# Minibinder design against the histidine kinase domain of Staphylococcus aureus ArlS

Target: DASHELRTPLQIIQGHLNLIQRWGKKDPAVLEESLNISIEEMNRIIKLVEELLELTKGDVNDISSEAQTVHINDEIRSRIHSLKQLHPDYQFDTDLTSKNLEIKMKPHQFEQLFLIFIDNAIKYDVKNKKIKVKTRLKNKQKIIEITDHGIGIPEEDQDFIFDRFYRVDKSRSRSQGGNGLGLSIAQKIIQLNGGSIKIKSEINKGTTFKIIF

Starting binder: QSRIEQFIAQLRAARRLVRRRLKAFRENGGNPEIIAIAALLEGIFSALLEQILEIYREFKRER

The two are predicted to dock like this:
């Protein structure tokens, strides 16, 4: 999967460099178009490599002594405040339990985890633009739910959305910028910190990711 | 012409970034499979850079 995702943009670049070599002097339009495409594909490769290397950082340093008490509701409030500034057209609703929710983990891992799910929700809820974050304490389990009101995830895809490089939309929409690594990173962070994740989604009604620690 | 120079600069920067990240990752005991993929990518960037530099030299000579 990783080699396939890298192979395609590399082959596109190689093909366009060949076109430039054969026709670039004679046809300025070929030169311009092929360079633009090559630049875009190279940026895609760089982003993929950075995400791939970031995923493996979690593998190496998960049990670091830098784990600290994370106050879940406080972190969520802080992130939501910032997100409202970055996405003023989105409505962020919170329903946070008054009960104490704490977990021992690296603070940057919690931030990364939360932002991955929020970014995913924004990506797929471009019309309703309403995101709800809920926390609960149930049977000593610390539950975080992130709900969007977007297009939803087909039932046949729901078992696979956490796989590396998996995309629900298999069309080649490169303008969306996704590489299919975000949810696999989030799942890894959750697992390394003793948690689990569940999904509830319905087409045209939205998706809820339920993170349980 | 200047677009070729932009591409060369970006490719050099990308290779430099991959080299730095790969070095840091090896020193921190990263996943060998990911290290192998990153090393392969660094080599491919080097090959692409050589190709575009040869093209650039041909364009500068003008004949």
């Amino acid at each position: 999967d990783a080699s396939h995702e890298l192979r395609t943009p590399l082959q596109i670049i190689q093909g366009h460099l060949n076109l430039i070599q054969r026709w670039g002097k004679k046809d300025p339009a070929v030169l311009e178009e092929s360079l633009n495409i090559s630049i875009e594909e190279m940026n895609r490769i760089i982003k993929l490599v950075e995400e791939l290397l970031e995923l493996t950082k979690g593998d190496v340093n998960d049990i670091s002594s830098e784990a600290q008490t994370v106050h879940i509701n406080d972190e969520i409030r802080s992130r939501i405040h910032s997100l409202k500034q970055l996405h003023p057209d989105y409505q962020f609703d919170t329903d946070l339990t008054s009960k104490n929710l704490e977990i021992k983990m690296k603070p940057h891992q919690f931030e990364q985890l939360f932002l991955i799910f929020i970014d995913n929700a924004i990506k797929y809820d471009v019309k309703n633009k309403k995101i709800k974050v809920k926390t609960r304490l149930k049977n000593k389990q610390k539950i975080i739910e992130i709900t969007d009101h977007g297009i939803g995830i087909p039932e046949e895809d729901q078992d696979f959305i956490f796989d590396r490089f998996y995309r629900v939309d298999k069309s080649r929409s490169r303008s969306q910028g996704g590489n299919g690594l975000g949810l696999s990173i989030a799942q890894k962070i959750i697992q390394l910190n003793g948690g689990s994740i569940k999904i509830k989604s319905e087409i045209n009604k939205g998706t809820t990711f339920k993170i349980i620690f | 012409q200047s677009r070729i120079e932009q591409f060369i600069a970006q490719l050099r920067a990308a290779r430099r970034l991959v080299r730095r990240r790969l070095k840091a990752f090896r020193e921190n005991g990263g996943n060998p499979e990911i290290i192998a993929i990153a090393a392969l990518l660094e080599g491919i960037f080097s090959a692409l850079l050589e190709q575009i530099l040869e093209i650039y030299r041909e364009f500068k000579r003008e004949r």

All structures and effects on binding described here are computed by a prediction model, and none is a laboratory measurement.

## The edges and middle of the helix pair

Trial 1 makes two replacements in the binder, R21I and E58K. In the first helix, R21 rests against target L53, close to the like charge of target K57; in the second, E58 makes a backbone hydrogen bond with target K25. Predicted binding is essentially unchanged, and the starting binder remains the parent sequence. I21 keeps the L53 contact without the repulsion, while K58 only grazes K25. The two effects may cancel, or both may be small.

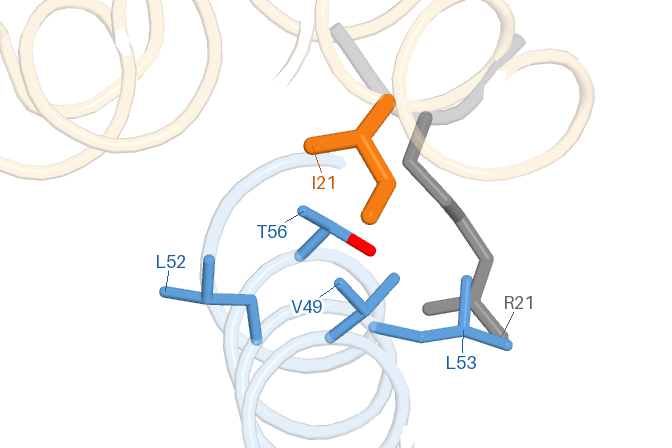
R21I near target V49, L52, L53 and T56, with the old binder overlaid on the new pose; in the close-ups the old side chain is gray, the new one orange and target residues blue. Throughout, dashed lines are the polar contacts of just the one model drawn; the text counts only contacts that most of the models share.

Trial 2 combines G29W, at a loop residue that brushes target V60, with Q51P, at a second-helix residue that touches target L17 and hydrogen-bonds to target N18. Predicted affinity falls, and both are dropped. The model finds no reliable placement for the binder. Proline probably disrupts the helix, though replacing a flexible loop glycine with tryptophan could also contribute.

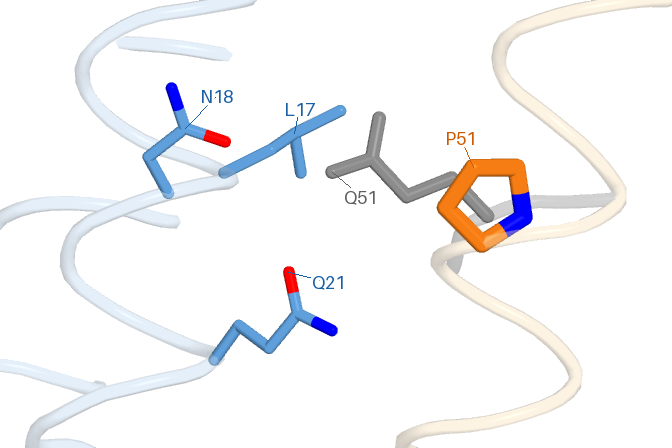
Q51P with target L17, N18 and Q21.

Trial 3, L41N, replaces a second-helix leucine lying against target I45 and V49. The variant scores about level with the parent sequence, which stays. N41 touches target L6 and V49, so a similarly sized polar residue seems to fit here.

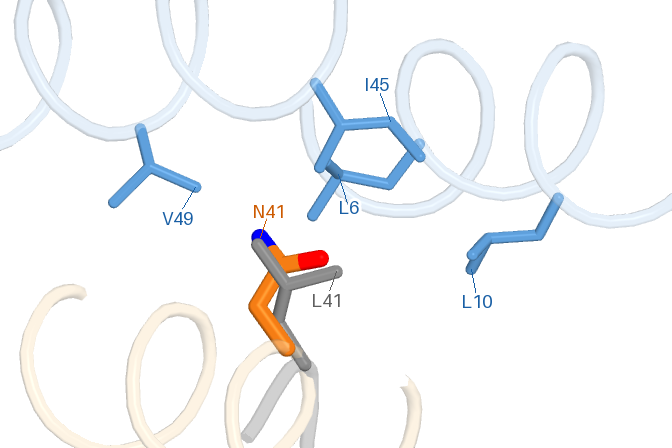
L41N with target L6, L10, I45 and V49.

In trial 4, F25S removes a ring from late in the first helix, where it covers target L53 and T56. There is no real predicted gain or loss, and the replacement is not kept. S25 has no stable contact with the target, which suggests that the ring adds little.

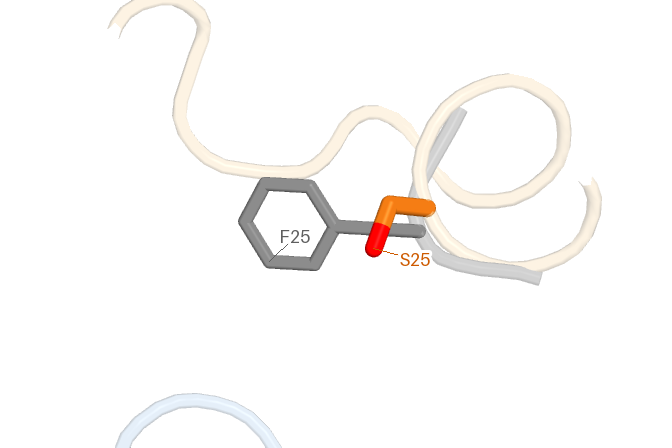
F25S, with the old binder overlaid on the new pose and no target residue near enough to draw.

Trial 5 tests F59N toward the end of the second helix, where the phenylalanine meets target G24, K25 and L31. Predicted binding holds steady, and the parent sequence is retained. N59 only skims K25 and L31, but binder Q10 and Q51 gain hydrogen bonds to target N43 and Q21, respectively, perhaps making up for the ring.

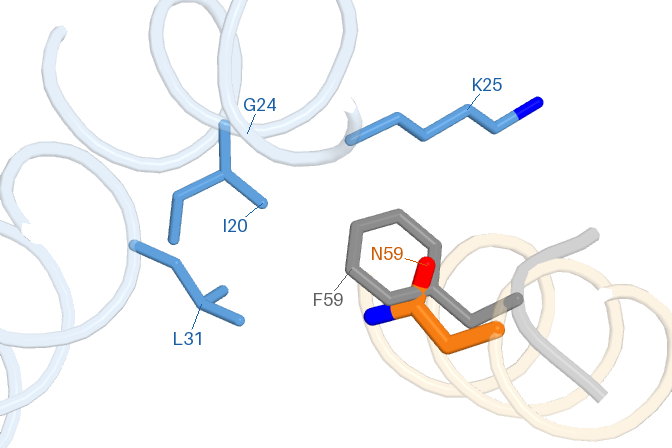
F59N with target I20, G24, K25 and L31.

## The nonpolar face and the loop

Trial 6 pairs I4D with L48R. Binder I4, early in the first helix, contacts target L31 and L35, while binder L48, midway along the second, contacts target I13 and L17. The pair is computed to be unfavorable and is discarded. No dependable pose emerges. Burying charge against nonpolar side chains is the likely cost, but the trial cannot say which replacement matters more.

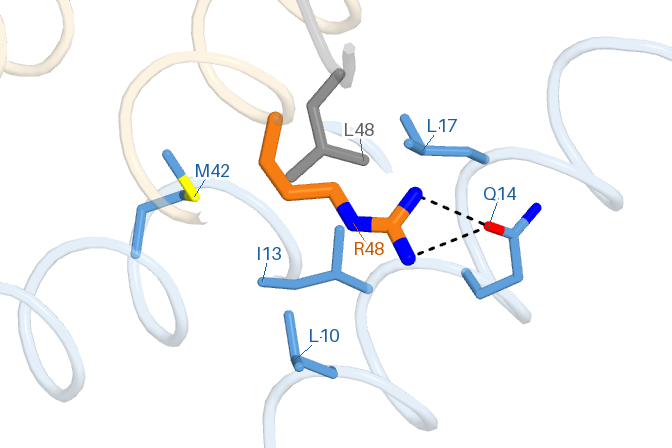
L48R with target L10, I13, Q14, L17 and M42.

Trial 7 is N28G, at the end of the first helix, where the asparagine lightly touches target V60. Predicted affinity stays about the same, so N28 remains. The glycine makes a similarly faint contact, as might be expected at the fringe of an interface.

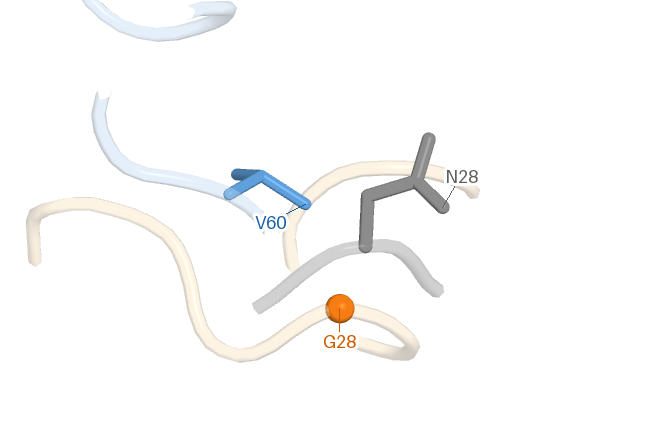
N28G beside target V60.

Trial 8, I4L, returns to the binder residue facing target L31 and L35. It scores neither above nor below the parent sequence and is not adopted. L4 reaches the same leucines, so this patch appears to accept either branched shape.

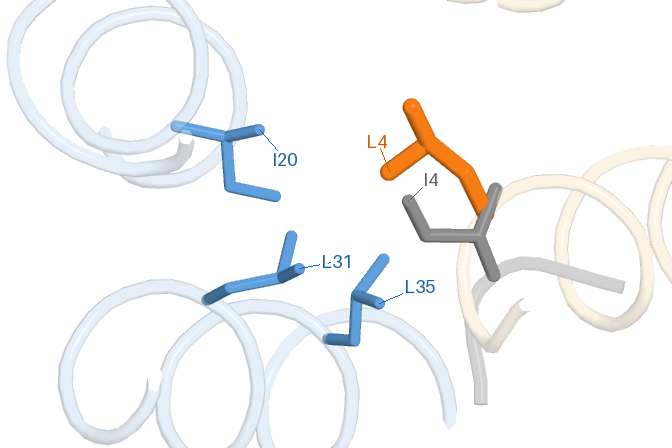
I4L with target I20, L31 and L35.

Trial 9 shortens the side chain against target I13 and L17 with L48A. Predicted binding is about unchanged, and the parent sequence keeps its leucine. A48 hardly reaches L17, suggesting that the leucine's packing contributes little.

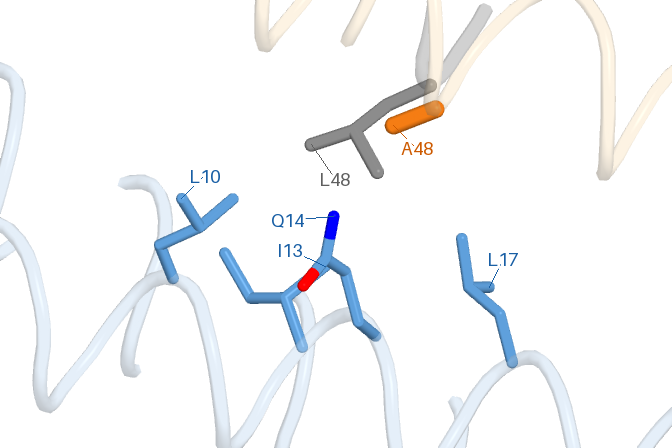
L48A with target L10, I13, Q14 and L17.

## The surface around target I39

Trial 10 makes F7L and L11G in the first helix. Binder F7 spreads across target L17, L35, S38, I39 and M42, and binder L11 touches target M42. Together they leave predicted affinity roughly where it was, and the pair is not carried forward. The binder shifts, bringing L7 against target N36, I39 and E40 and leaving G11 just within reach of target N43. Binder R3 trades its hydrogen bond with target N36 for a salt bridge with target E40, which may help offset the lost packing.

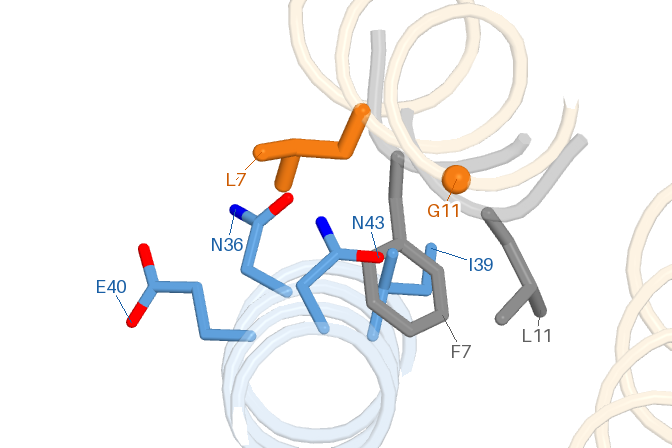
F7L and L11G with target N36, I39, E40 and N43, the old binder overlaid on the new pose.

Trial 11 applies F7L alone, removing the same ring from the patch around target I39 and M42. Predicted binding is improved, and this variant becomes the parent sequence. L7 sits against target S38, I39 and M42. Binder R3 and Q6 now also touch I39, and binder Q10 hydrogen-bonds to its backbone. The smaller side chain probably lets the helix settle closer to I39. Comparison with trial 10 suggests that L11G cancels this benefit, perhaps by losing the M42 contact or loosening the helix.

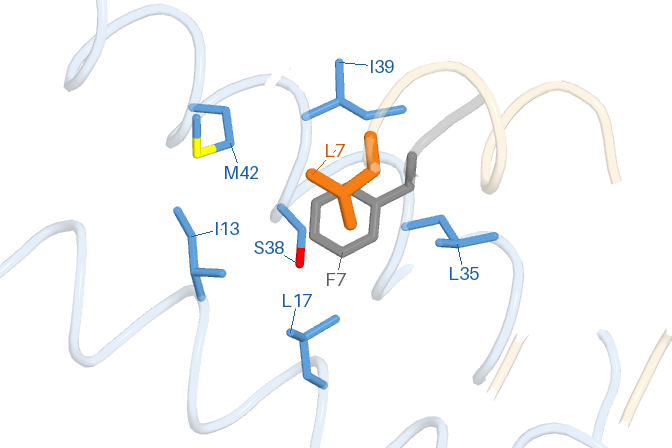
F7L with target I13, L17, L35, S38, I39 and M42.

Trial 12 combines R3Q and L41F. In the new parent sequence, R3 lies along target L35 and I39 and hydrogen-bonds to target N36, while L41 touches target L6. The result is a large predicted loss, and neither is kept. Q3 holds on to L35 and N36 but not I39, and F41 extends to target V49 and L52. Binder Q10 also loses I39, and a salt bridge between binder E58 and target K25 disappears. Weaker packing around I39 is a plausible cause, whether it comes from the shorter residue at 3 or the bulkier one at 41.

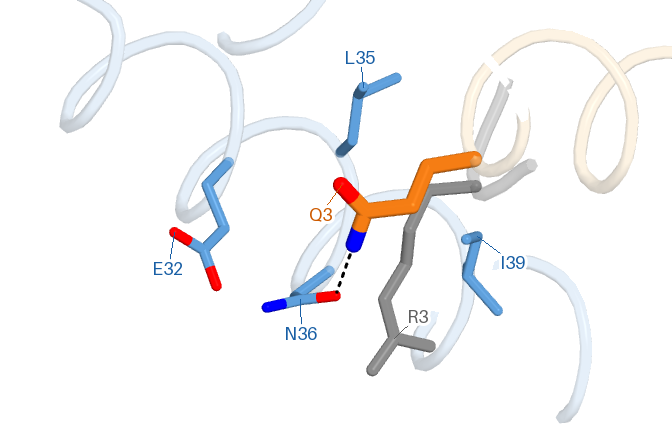
R3Q with target E32, L35, N36 and I39.

## The middle and ends of the interface

Trial 13, L17K, replaces a first-helix leucine that now touches target L53. The variant scores below the parent sequence and is set aside. K17 finds no lasting partner on the target, the binder moves, and its R3 loses target L35, N36 and I39. A charge seems poorly suited to this nonpolar contact, and the disturbance reaches well along the helix.

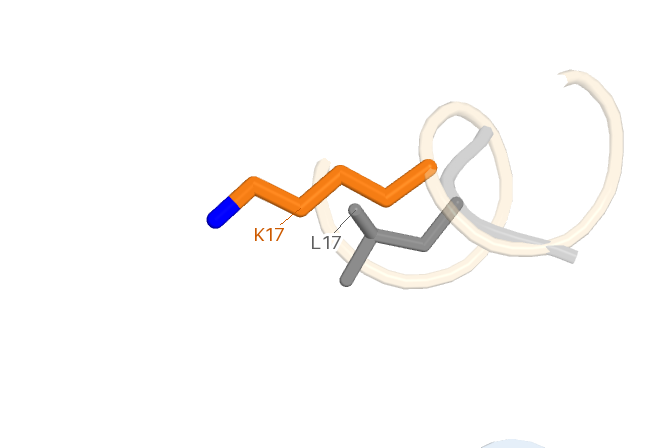
L17K, with the old binder overlaid on the new pose and no target residue close enough to show.

Trial 14 introduces Q51R, where the glutamine touches target L17 and hydrogen-bonds to target N18 and Q21. Predicted affinity falls sharply, so Q51 stays. The arginine keeps all these partners, and local contacts therefore do not explain the drop. Farther away, binder R3 loses target I39, and binder Q10 loses both its bond to the I39 backbone and its contact with target M42. The longer side chain may be nudging the binder out of place.

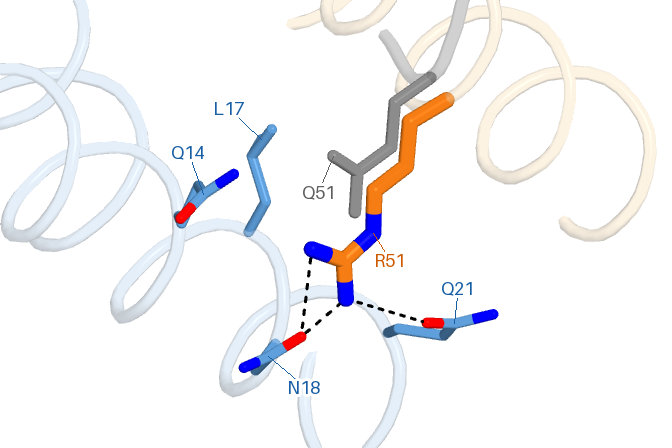
Q51R with target Q14, L17, N18 and Q21.

Trial 15 makes L48W and F59L in the second helix. Binder L48 meets target I13, Q14 and L17, and binder F59 meets target G24, K25 and L31. Predicted affinity rises by a wide margin, and both enter the parent sequence. In a shifted pose, W48 spans target L10, I13, Q14, L17, M42 and I45 and hydrogen-bonds to Q14, while L59 retains K25 and L31. Tryptophan offers a broad nonpolar face and an NH donor, and it may fill space that leucine and alanine both leave empty. It is the likelier source of the gain, although neither replacement is tested alone.

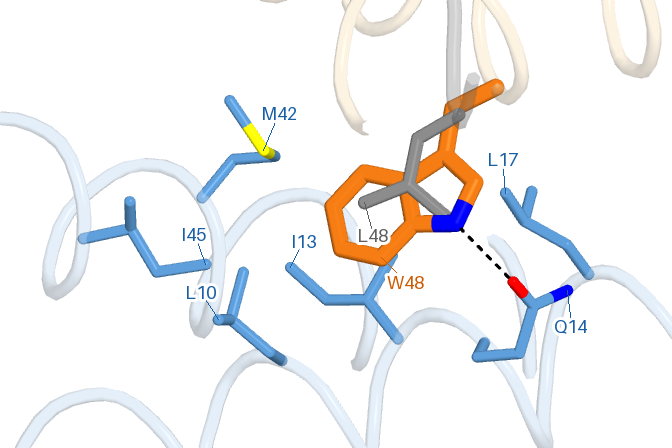
L48W with target L10, I13, Q14, L17, M42 and I45.

Trial 16 pairs R3L with I34T. Binder R3 still touches target L35 and I39 and hydrogen-bonds to target N36; binder I34, early in the second helix, rests on target T56. The pair is computed to be favorable, and both are kept. The pose shifts again, with L3 against target E32, L35, N36 and I39 and with T34 adding a hydrogen bond to its T56 contact. Leucine suits the largely nonpolar patch and threonine matches a hydroxyl with a hydroxyl, so either or both could be responsible.

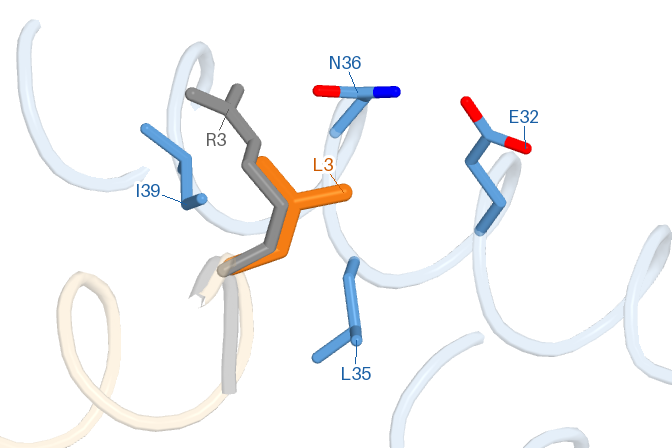
R3L with target E32, L35, N36 and I39.

## What the target wants from a binder

The best design carries R3L, F7L, I34T, L48W and F59L. It scores far above the starting binder in predicted binding, and its interface is modelled with confidence.

Final binder: QSLIEQLIAQLRAARRLVRRRLKAFRENGGNPETIAIAALLEGIFSAWLEQILEIYRELKRER

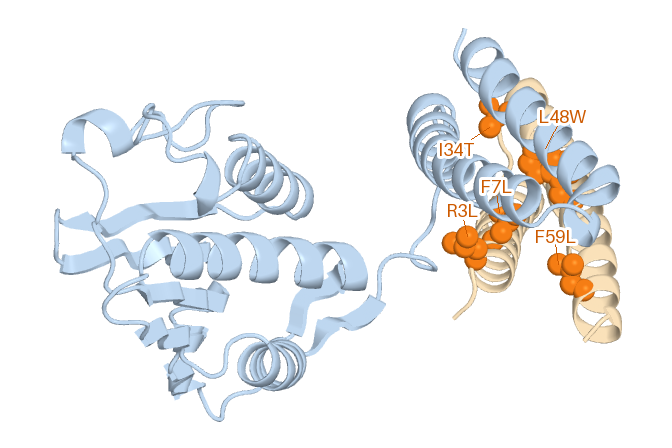
The whole final complex, with the target pale blue, the binder pale orange and the side chains that differ from the start shown as orange spheres.

The predictions favor a large aromatic residue at binder position 48, covering target L10, I13, L17 and M42 and donating a hydrogen bond to target Q14. They also favor a close fit around target I39, with leucine rather than phenylalanine at binder position 7, supported by L3, Q10 and L11. The evidence for W48, L3 and T34 comes from paired replacements.

The favored design keeps nonpolar residues at binder positions 4 and 17 and uses modest polar ones opposite polar partners: Q51 for target N18 and Q21, and T34 for target T56. Binder positions 25, 28 and 59 appear tolerant, at least in the starting design, as does asparagine at 41.

The predictions argue against lysine at binder position 17 and arginine at 51. Paired trials also caution against charges at 4 and 48, proline or glycine within the contacting helices, and the combination of R3Q with L41F. Both large predicted losses loosen the binder's hold on target I39, so that region is worth checking even after a distant replacement.